# Side chains at the interface of a YbaQ minibinder

The target is YbaQ, a putative bacterial HTH-type transcriptional regulator, and the starting design is a 65-residue minibinder.

Target sequence: MRDPIHPGEILADELSFIGFSANQLAKALHVPANRVSQIVGGRRGVTADTALRLGRFFGAGPELWLNLQKAYELDMARRDAGDLESIVAYDKSA

Starting design: MTREEMKEALSEMEREIASGRVDPEPWPAEDLERILRQLRAAVNGDGLVPGYVRRMEEELRAAIQ

Predicted structure:
């Protein structure tokens, strides 16, 4: 099973590709510098507000970033999940 | 990486997944197909995501046995 990919890893890849620092991106997005650096460092998730700004800047739309966040959260939750198979599906008749 | 190069990389990855040679343990095919669909939509919409495309190339290459 692969390690979950935090959205910040992808953001770091994009910054590396264009030669931007986290501080330069934060200025371009009009957000505090620590927001971008914490996302890149894996300490902060991507919110809808940040996704909108990233989508505008990179042109890929906010859904790309939100889907990365959602996938990360699901992967982390699956690693920590106990016995999901014991949950009985809602539509079953008694 | 140019938009044309991104499109070609996506096409190559799509072919590799369809071939059945990708190890499903690190990357279930359903997840890979979803990710590539999202990347294709972004690239077709003039999005600039070469870093994400490059990362997925690397991840897929490592998963091919």
């Amino acid at each position: 099973m692969r390690d979950p990919i935090h959205p910040g890893e992808i953001l770091a890849d994009e910054l590396s590709f264009i030669g931007f620092s986290a501080n330069q991106l934060a200025k371009a997005l009009h957000v505090p510098a620590n927001r971008v650096s914490q996302i890149v460092g894996g300490r902060r998730g991507v919110t809808a507000d940040t996704a909108l700004r990233l989508g505008r800047f990179f042109g890929a739309g906010p859904e790309l970033w939100l889907n990365l966040q959602k996938a990360y959260e699901l992967d982390m939750a699956r690693r920590d999940a106990g016995d999901l198979e014991s949950i009985v599906a809602y539509d079953k008749s008694a | 990486m140019t938009r044309e190069e991104m499109k070609e990389a996506l096409s190559e990855m799509e072919r590799e997944i369809a071939s059945g040679r990708v190890d499903p343990e690190p990357w279930p095919a359903e997840d890979l197909e979803r990710i590539l669909r999202q990347l294709r939509a972004a690239v077709n919409g003039d999005g600039l995501v070469p870093g994400y495309v490059r990362r997925m190339e690397e991840e897929l290459r490592a998963a091919i046995q």

All structures and changes in binding described here are computed predictions, with no measurement to confirm them.

The binder sits against YbaQ mainly through its third helix and the loop leading into it. Binder Tyr52 rests on the target's hydrophobic Ile10, Leu64 and Leu68, while the backbones of binder Gly51 and Tyr52 hydrogen-bond to target Glu14. Binder Pro50 and Arg54 lie against target Phe17, and binder Arg55 forms salt bridges with target Glu9 and Asp13.

In the loop, binder Leu48 makes a backbone hydrogen bond with target Phe58, and binder Val49 touches target Glu14. From the binder's second helix, Gln38 and Ala42 meet target Asn67 and Ala60, respectively. Binder Trp27, in an earlier loop, covers target Arg2 and Ile5.

Each trial makes one substitution in the working design, meaning the best design so far, and is compared with it.

## Trial 1: P26S

P26S leaves predicted binding about the same. Binder Pro26 lies in a loop and only grazes target Arg2, as does the serine replacing it. Backbone hydrogen bonds appear between binder Glu25 and target Met1 and between binder Gly47 and target Gly59, but bring no clear benefit. The starting design remains the working design.

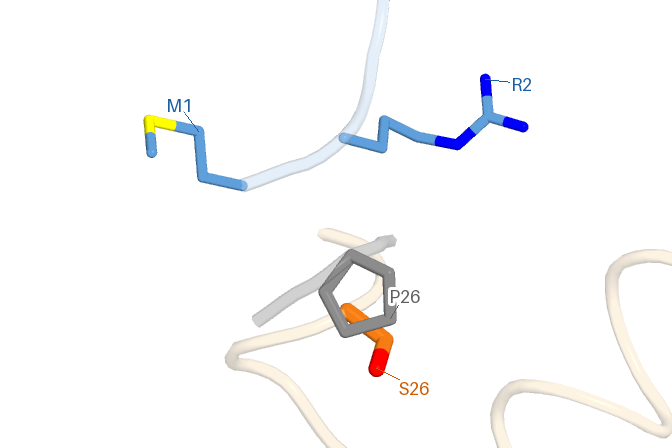
P26S near target Met1 and Arg2, with the old side chain in gray, the new one in orange and target residues in blue. These views use one predicted model apiece and draw its polar contacts as dashes; a bond that most other predictions lack is treated as absent in the text.

## Trial 2: G47E

With G47E, the design is predicted to bind far worse. Binder Gly47 brushes target Phe58, Gly59 and Ala60, whereas the glutamate variant cannot be placed reliably. Glycine fits tight spaces and allows unusual backbone angles, so a long, charged side chain may crowd or distort this loop. Gly47 stays.

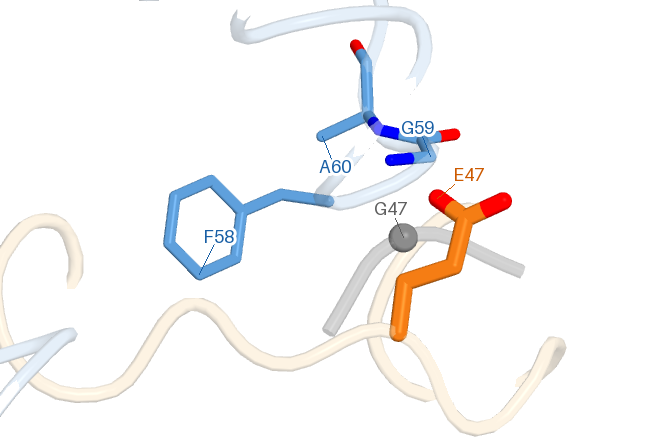
G47E beside target Phe58, Gly59 and Ala60.

## Trial 3: Y52M

The Y52M variant is predicted to bind worse. Methionine keeps the tyrosine's contacts with target Ile10, Leu64 and Leu68 and the backbone bond to Glu14, and also reaches target Trp65. Elsewhere, binder Pro26 settles against target Arg2, and binder Arg34 approaches the like-charged target Lys70. A flexible chain may fill this patch less well than a rigid ring, despite its reach. Tyrosine is retained.

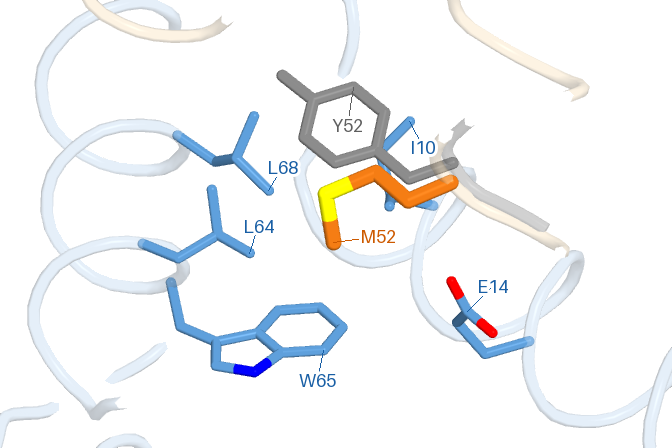
Y52M among target Ile10, Glu14, Leu64, Trp65 and Leu68.

## Trial 4: V49L

V49L gives a design predicted to bind worse. Binder Val49 rests against target Glu14 just before the third helix begins. The leucine variant has no dependable pose, so the idea that its longer side chain fits poorly is only an inference. The substitution is dropped.

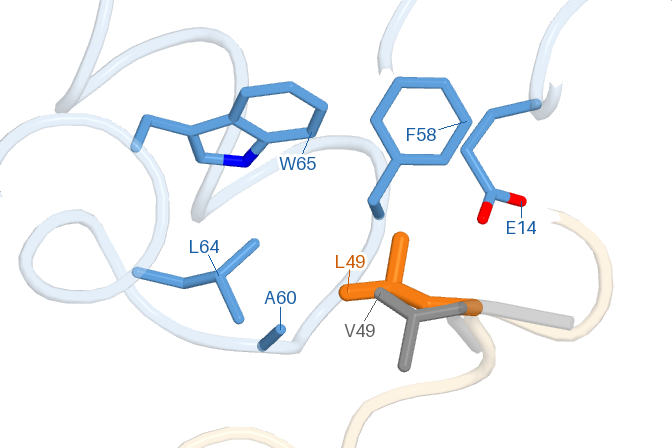
V49L with target Glu14, Phe58, Ala60, Leu64 and Trp65.

## Trial 5: R55K

After R55K, predicted binding is worse. Binder Arg55 pairs with target Glu9 and Asp13 while leaning on Ile10; how the lysine variant sits is uncertain. Lysine preserves the charge but lacks arginine's broad guanidinium group, which is probably better suited to spanning neighboring carboxylates. The working design keeps arginine.

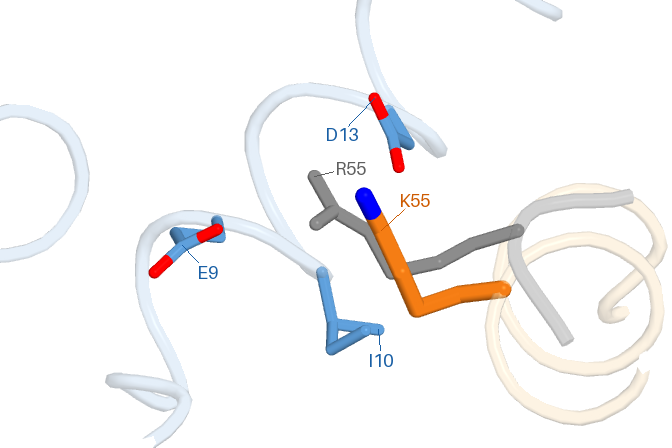
R55K alongside target Glu9, Ile10 and Asp13.

## Trial 6: Y52F

The design carrying Y52F is predicted to bind about as well as before. Removing the hydroxyl leaves the ring on target Ile10, Leu64 and Leu68, with the backbone bond to Glu14 intact. Binder Arg34 replaces Gln38 against target Asn67, and target Lys70 gains a salt bridge with binder Asp31 but also a like-charged neighbor in Arg34. The ring alone seems sufficient in this setting, but with no gain, Tyr52 stays.

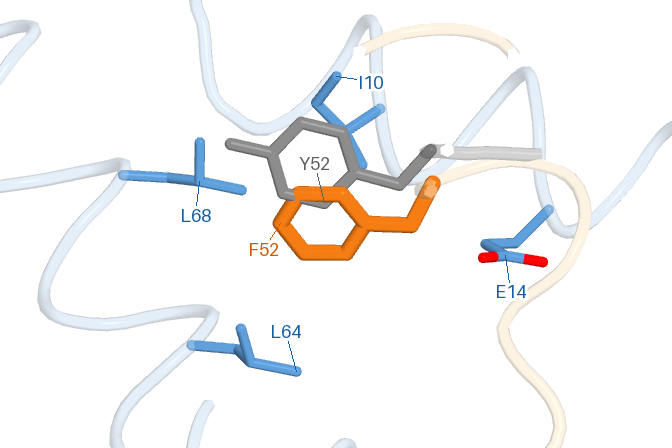
Y52F with target Ile10, Glu14, Leu64 and Leu68.

## Trial 7: L48F

With L48F, the design is predicted to bind better. Binder Leu48 offers a backbone hydrogen bond to target Phe58; phenylalanine keeps it and adds packing against target Phe17. The backbone bond from binder Gly47 to target Gly59 also appears, but it accompanies no gain in trial 1, making the aromatic contact the likelier explanation. L48F enters the working design.

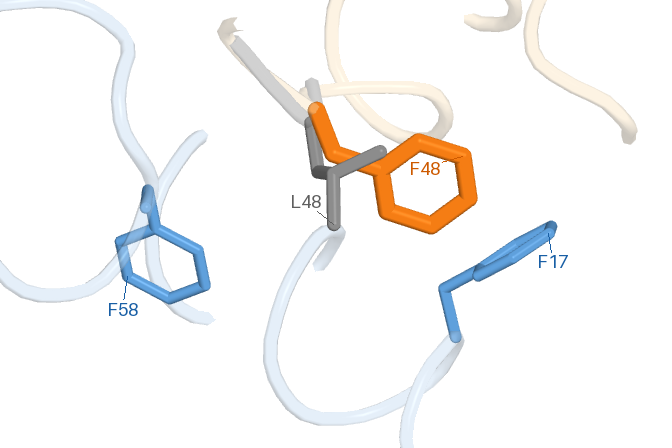
L48F next to target Phe17 and Phe58.

## Trial 8: F48K

The F48K variant is predicted to bind far worse. Binder Phe48 engages target Phe17 and the backbone of Phe58, but with lysine no trustworthy arrangement emerges. A charged amine is plausibly a poor substitute for a ring beside this nonpolar surface. Phe48 is retained.

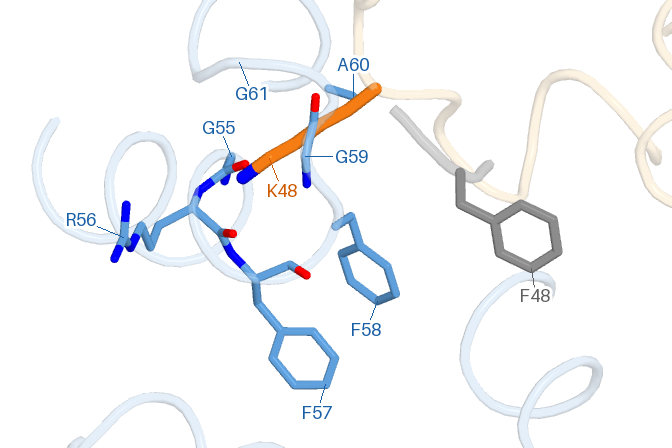
The F48K variant laid onto the working design's pose, with target residues Gly55 through Gly61.

## Trial 9: A42S

A42S makes predicted binding far worse. Binder Ala42 sits against target Ala60, whereas serine finds no lasting contact. Binder Met1, Trp27 and Gln38 also lose touch with target Phe17, Ile5 and Asn67, respectively. Burying a hydroxyl without a partner is costly, which may unsettle this close fit and the interface beyond it. Alanine stays.

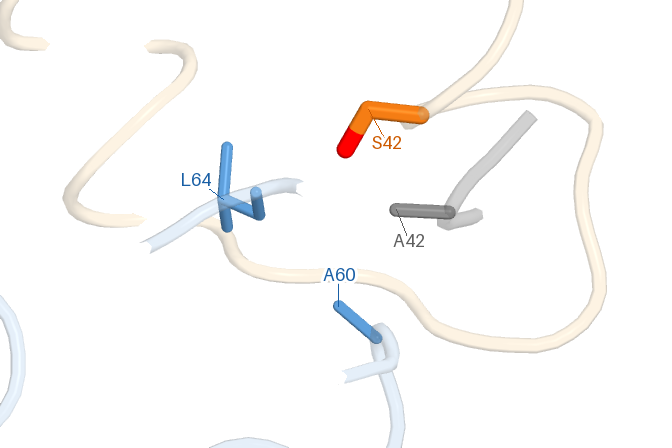
A42S near target Ala60 and Leu64.

## Trial 10: S11D

S11D yields a design predicted to bind better. Position 11 lies in the binder's first helix, and neither serine nor aspartate makes steady contact with the target. Binder Val49 gains packing against target Leu64, so an indirect effect is possible, but the contacts do not establish a cause. S11D is carried forward with L48F.

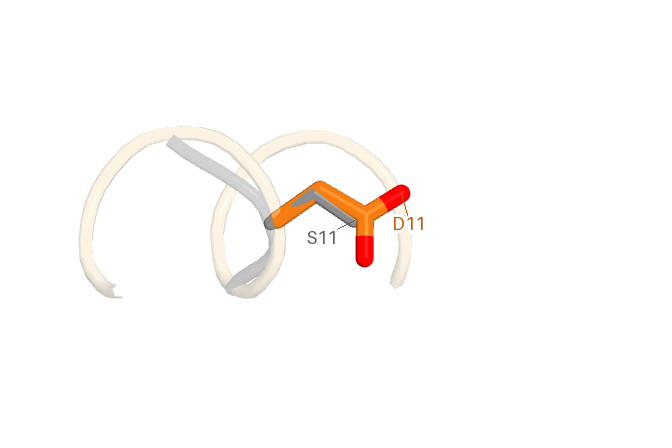
S11D, with no target residue close enough to be drawn.

## Trial 11: V49L

In the updated working design, V49L is predicted to bind far worse. Binder Val49 now touches target Glu14 and Leu64. Leucine keeps Glu14 but trades Leu64 for target Phe58, and the working design's salt bridge between binder Asp31 and target Arg2 disappears. Together with trial 4, this suggests that valine's compact shape matters more than added hydrophobic bulk. Val49 remains.

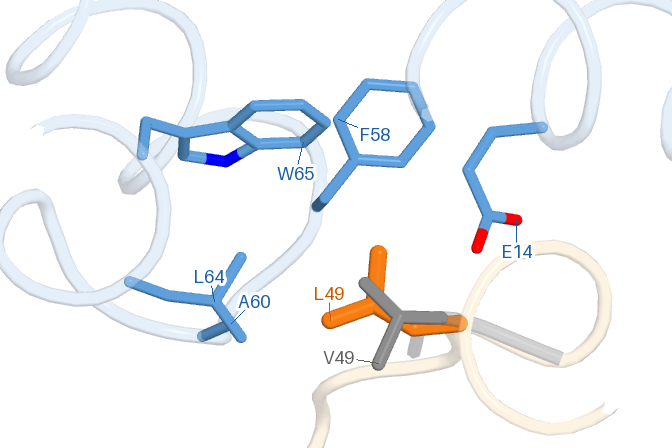
V49L among target Glu14, Phe58, Ala60, Leu64 and Trp65.

## Trial 12: Y52A

Predicted binding is far worse with Y52A. Alanine keeps the backbone bond to target Glu14 but cannot reach Ile10, Leu64 or Leu68. The binder shifts: its Trp27, Asp31 and Arg34 leave target Arg2, with Asp31 moving to target Ala71 and Arg34 toward target Asn67 and Lys70. The large side chain apparently helps seat the whole binder, and it is kept.

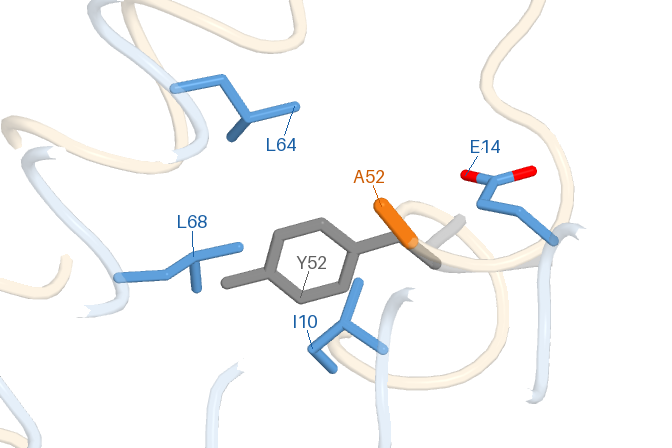
Y52A facing target Ile10, Glu14, Leu64 and Leu68.

## Trial 13: Y52F

Made alongside L48F and S11D, Y52F is predicted to bind far worse, in contrast to trial 6. Phenylalanine preserves the tyrosine's local contacts, yet binder Asp31 and Arg34 part from target Arg2, and binder Val49 loses target Leu64. The hydroxyl may influence how this version of the binder sits, although the contacts at position 52 do not show how. Tyr52 stays.

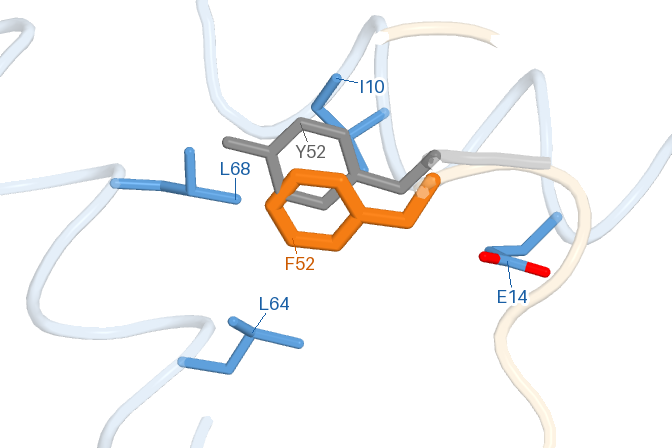
Y52F beside target Ile10, Glu14, Leu64 and Leu68.

## Trial 14: Y52R

Y52R produces a variant predicted to bind far worse. Its placement is too uncertain to describe new contacts. Since binder Tyr52 lies on target Ile10, Leu64 and Leu68, a likely problem is that arginine brings a charge to a hydrophobic patch. The working design is unchanged.

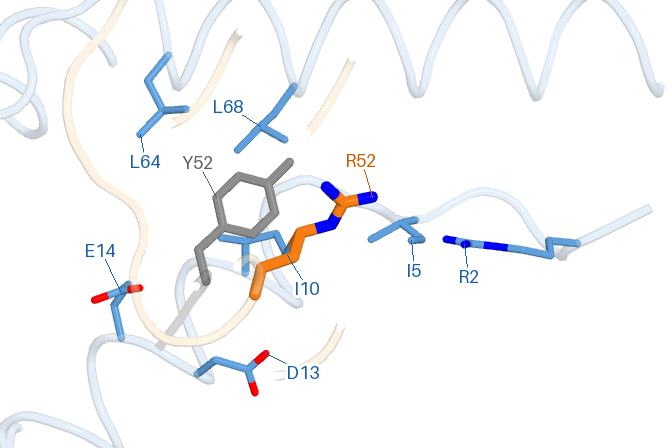
Y52R with target Arg2, Ile5, Ile10, Asp13, Glu14, Leu64 and Leu68.

## Trial 15: Y52M

This time Y52M is predicted to bind far worse. Methionine again keeps the tyrosine's partners and adds target Trp65, but the binder changes position. Its Gln38 now lies against target Glu63 and Leu64 and swaps packing against Asn67 for a hydrogen bond, while its Asp31 and Arg34 leave target Arg2. The new contacts apparently do not compensate for the missing ring and altered seating, so the substitution is set aside.

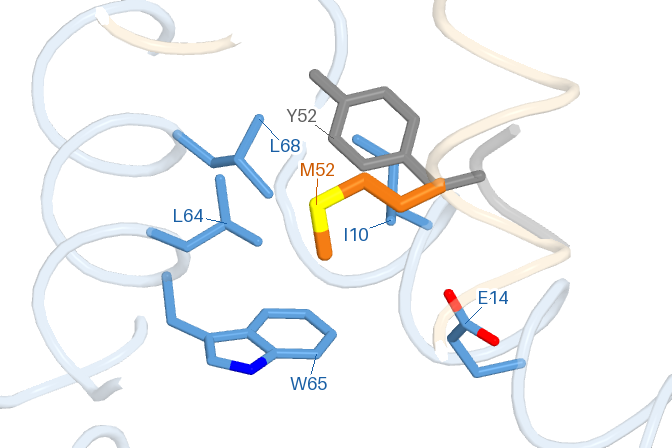
Y52M near target Ile10, Glu14, Leu64, Trp65 and Leu68.

## Trial 16: P26S

Added to the current working design, P26S is predicted to bind better. As in trial 1, both proline and serine merely skim target Arg2. Farther away, binder Phe48 gains contact with target Ile18, while binder Val49 loses target Leu64. A more flexible loop might let the binder settle differently, but the local contacts do not explain the gain. P26S joins L48F and S11D.

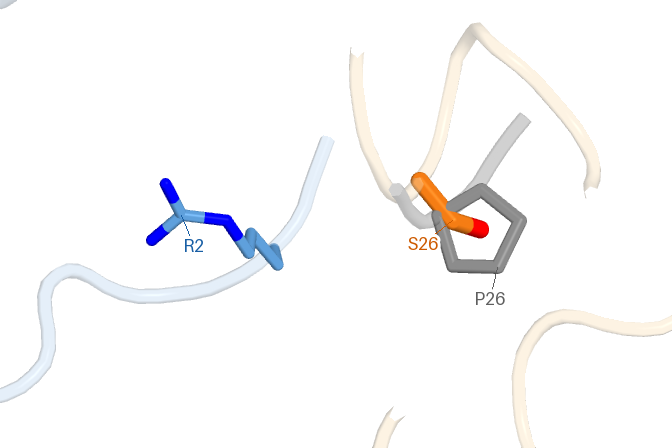
P26S next to target Arg2.

## Trial 17: Y52F

With binder Ser26 in place, the Y52F variant is predicted to bind far worse. The ring's packing and the backbone bond to target Glu14 persist. Binder Leu39 gains contact with target Leu64, and binder Gly47 bonds to the backbone of target Gly59. As in trial 13, however, binder Asp31 loses its salt bridge to target Arg2, which may contribute to the decline. Tyrosine is kept.

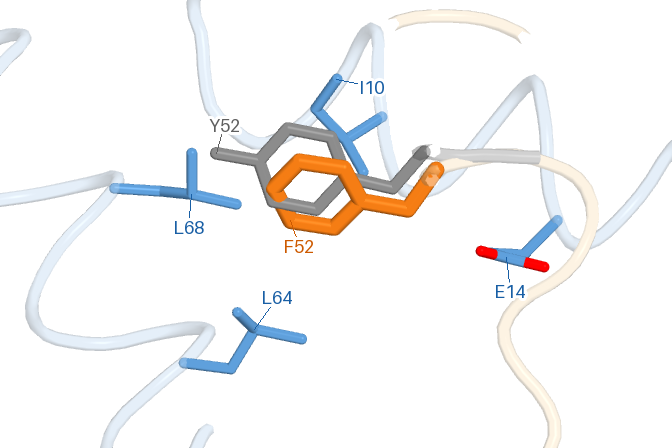
Y52F among target Ile10, Glu14, Leu64 and Leu68.

## Trial 18: D31R

The charge reversal D31R is predicted to bind far worse. Asp31, in the binder's second helix, pairs with target Arg2; arginine pairs with target Asp75 instead. Binder Val49 regains target Leu64, while binder Phe48 loses target Ile18. The salt bridges do not seem interchangeable, perhaps because the one to Arg2 supports a more favorable seating. Asp31 stays.

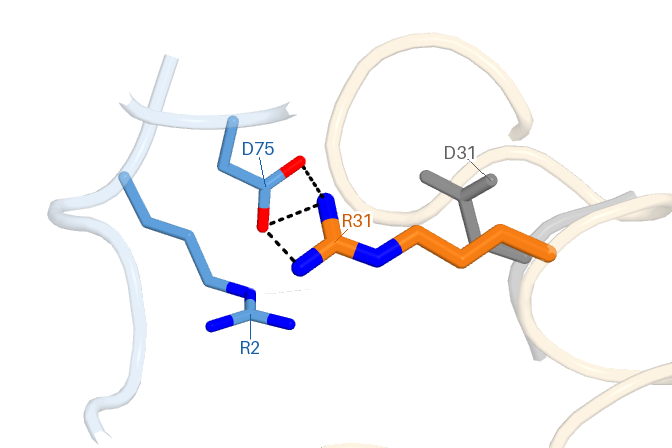
D31R with target Arg2 and Asp75.

## The final design

The best design overall is the one from trial 16, combining S11D, P26S and L48F. It is predicted to bind far better than the start, and its interface is modelled with confidence.

Final sequence: MTREEMKEALDEMEREIASGRVDPESWPAEDLERILRQLRAAVNGDGFVPGYVRRMEEELRAAIQ

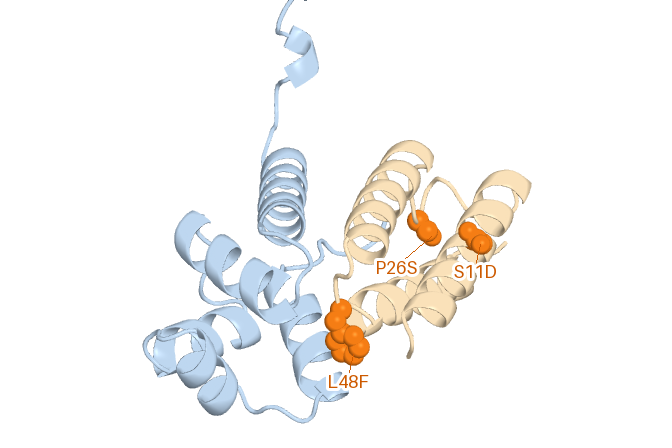
The whole final complex, with the target in pale blue, the binder in pale orange and the side chains from S11D, P26S and L48F as orange spheres.

## What YbaQ wants from a binder

The predictions favor aromatic side chains on the target's hydrophobic patches: binder Tyr52 on Ile10, Leu64 and Leu68, and binder Phe48 on Phe17 and Ile18. At position 52, small, flexible and charged replacements all fare worse, and phenylalanine matches tyrosine only in the starting design. Around these rings, the binder's compact Gly47, Ala42 and Val49 are preferred to the larger or more polar alternatives tried.

Among charged residues, the models favor binder Arg55 facing target Glu9 and Asp13, and binder Asp31 facing target Arg2. The final model also retains backbone hydrogen bonds to target Glu14 and Phe58. Binder Asp11 and Ser26 improve predicted binding without a clear contact of their own, Ser26 only once the other substitutions are present.

The changes the predictions warn against are positive charge at binder positions 31, 48 or 52, lysine in place of Arg55, a hydroxyl at 42, and extra bulk at 47 or 49.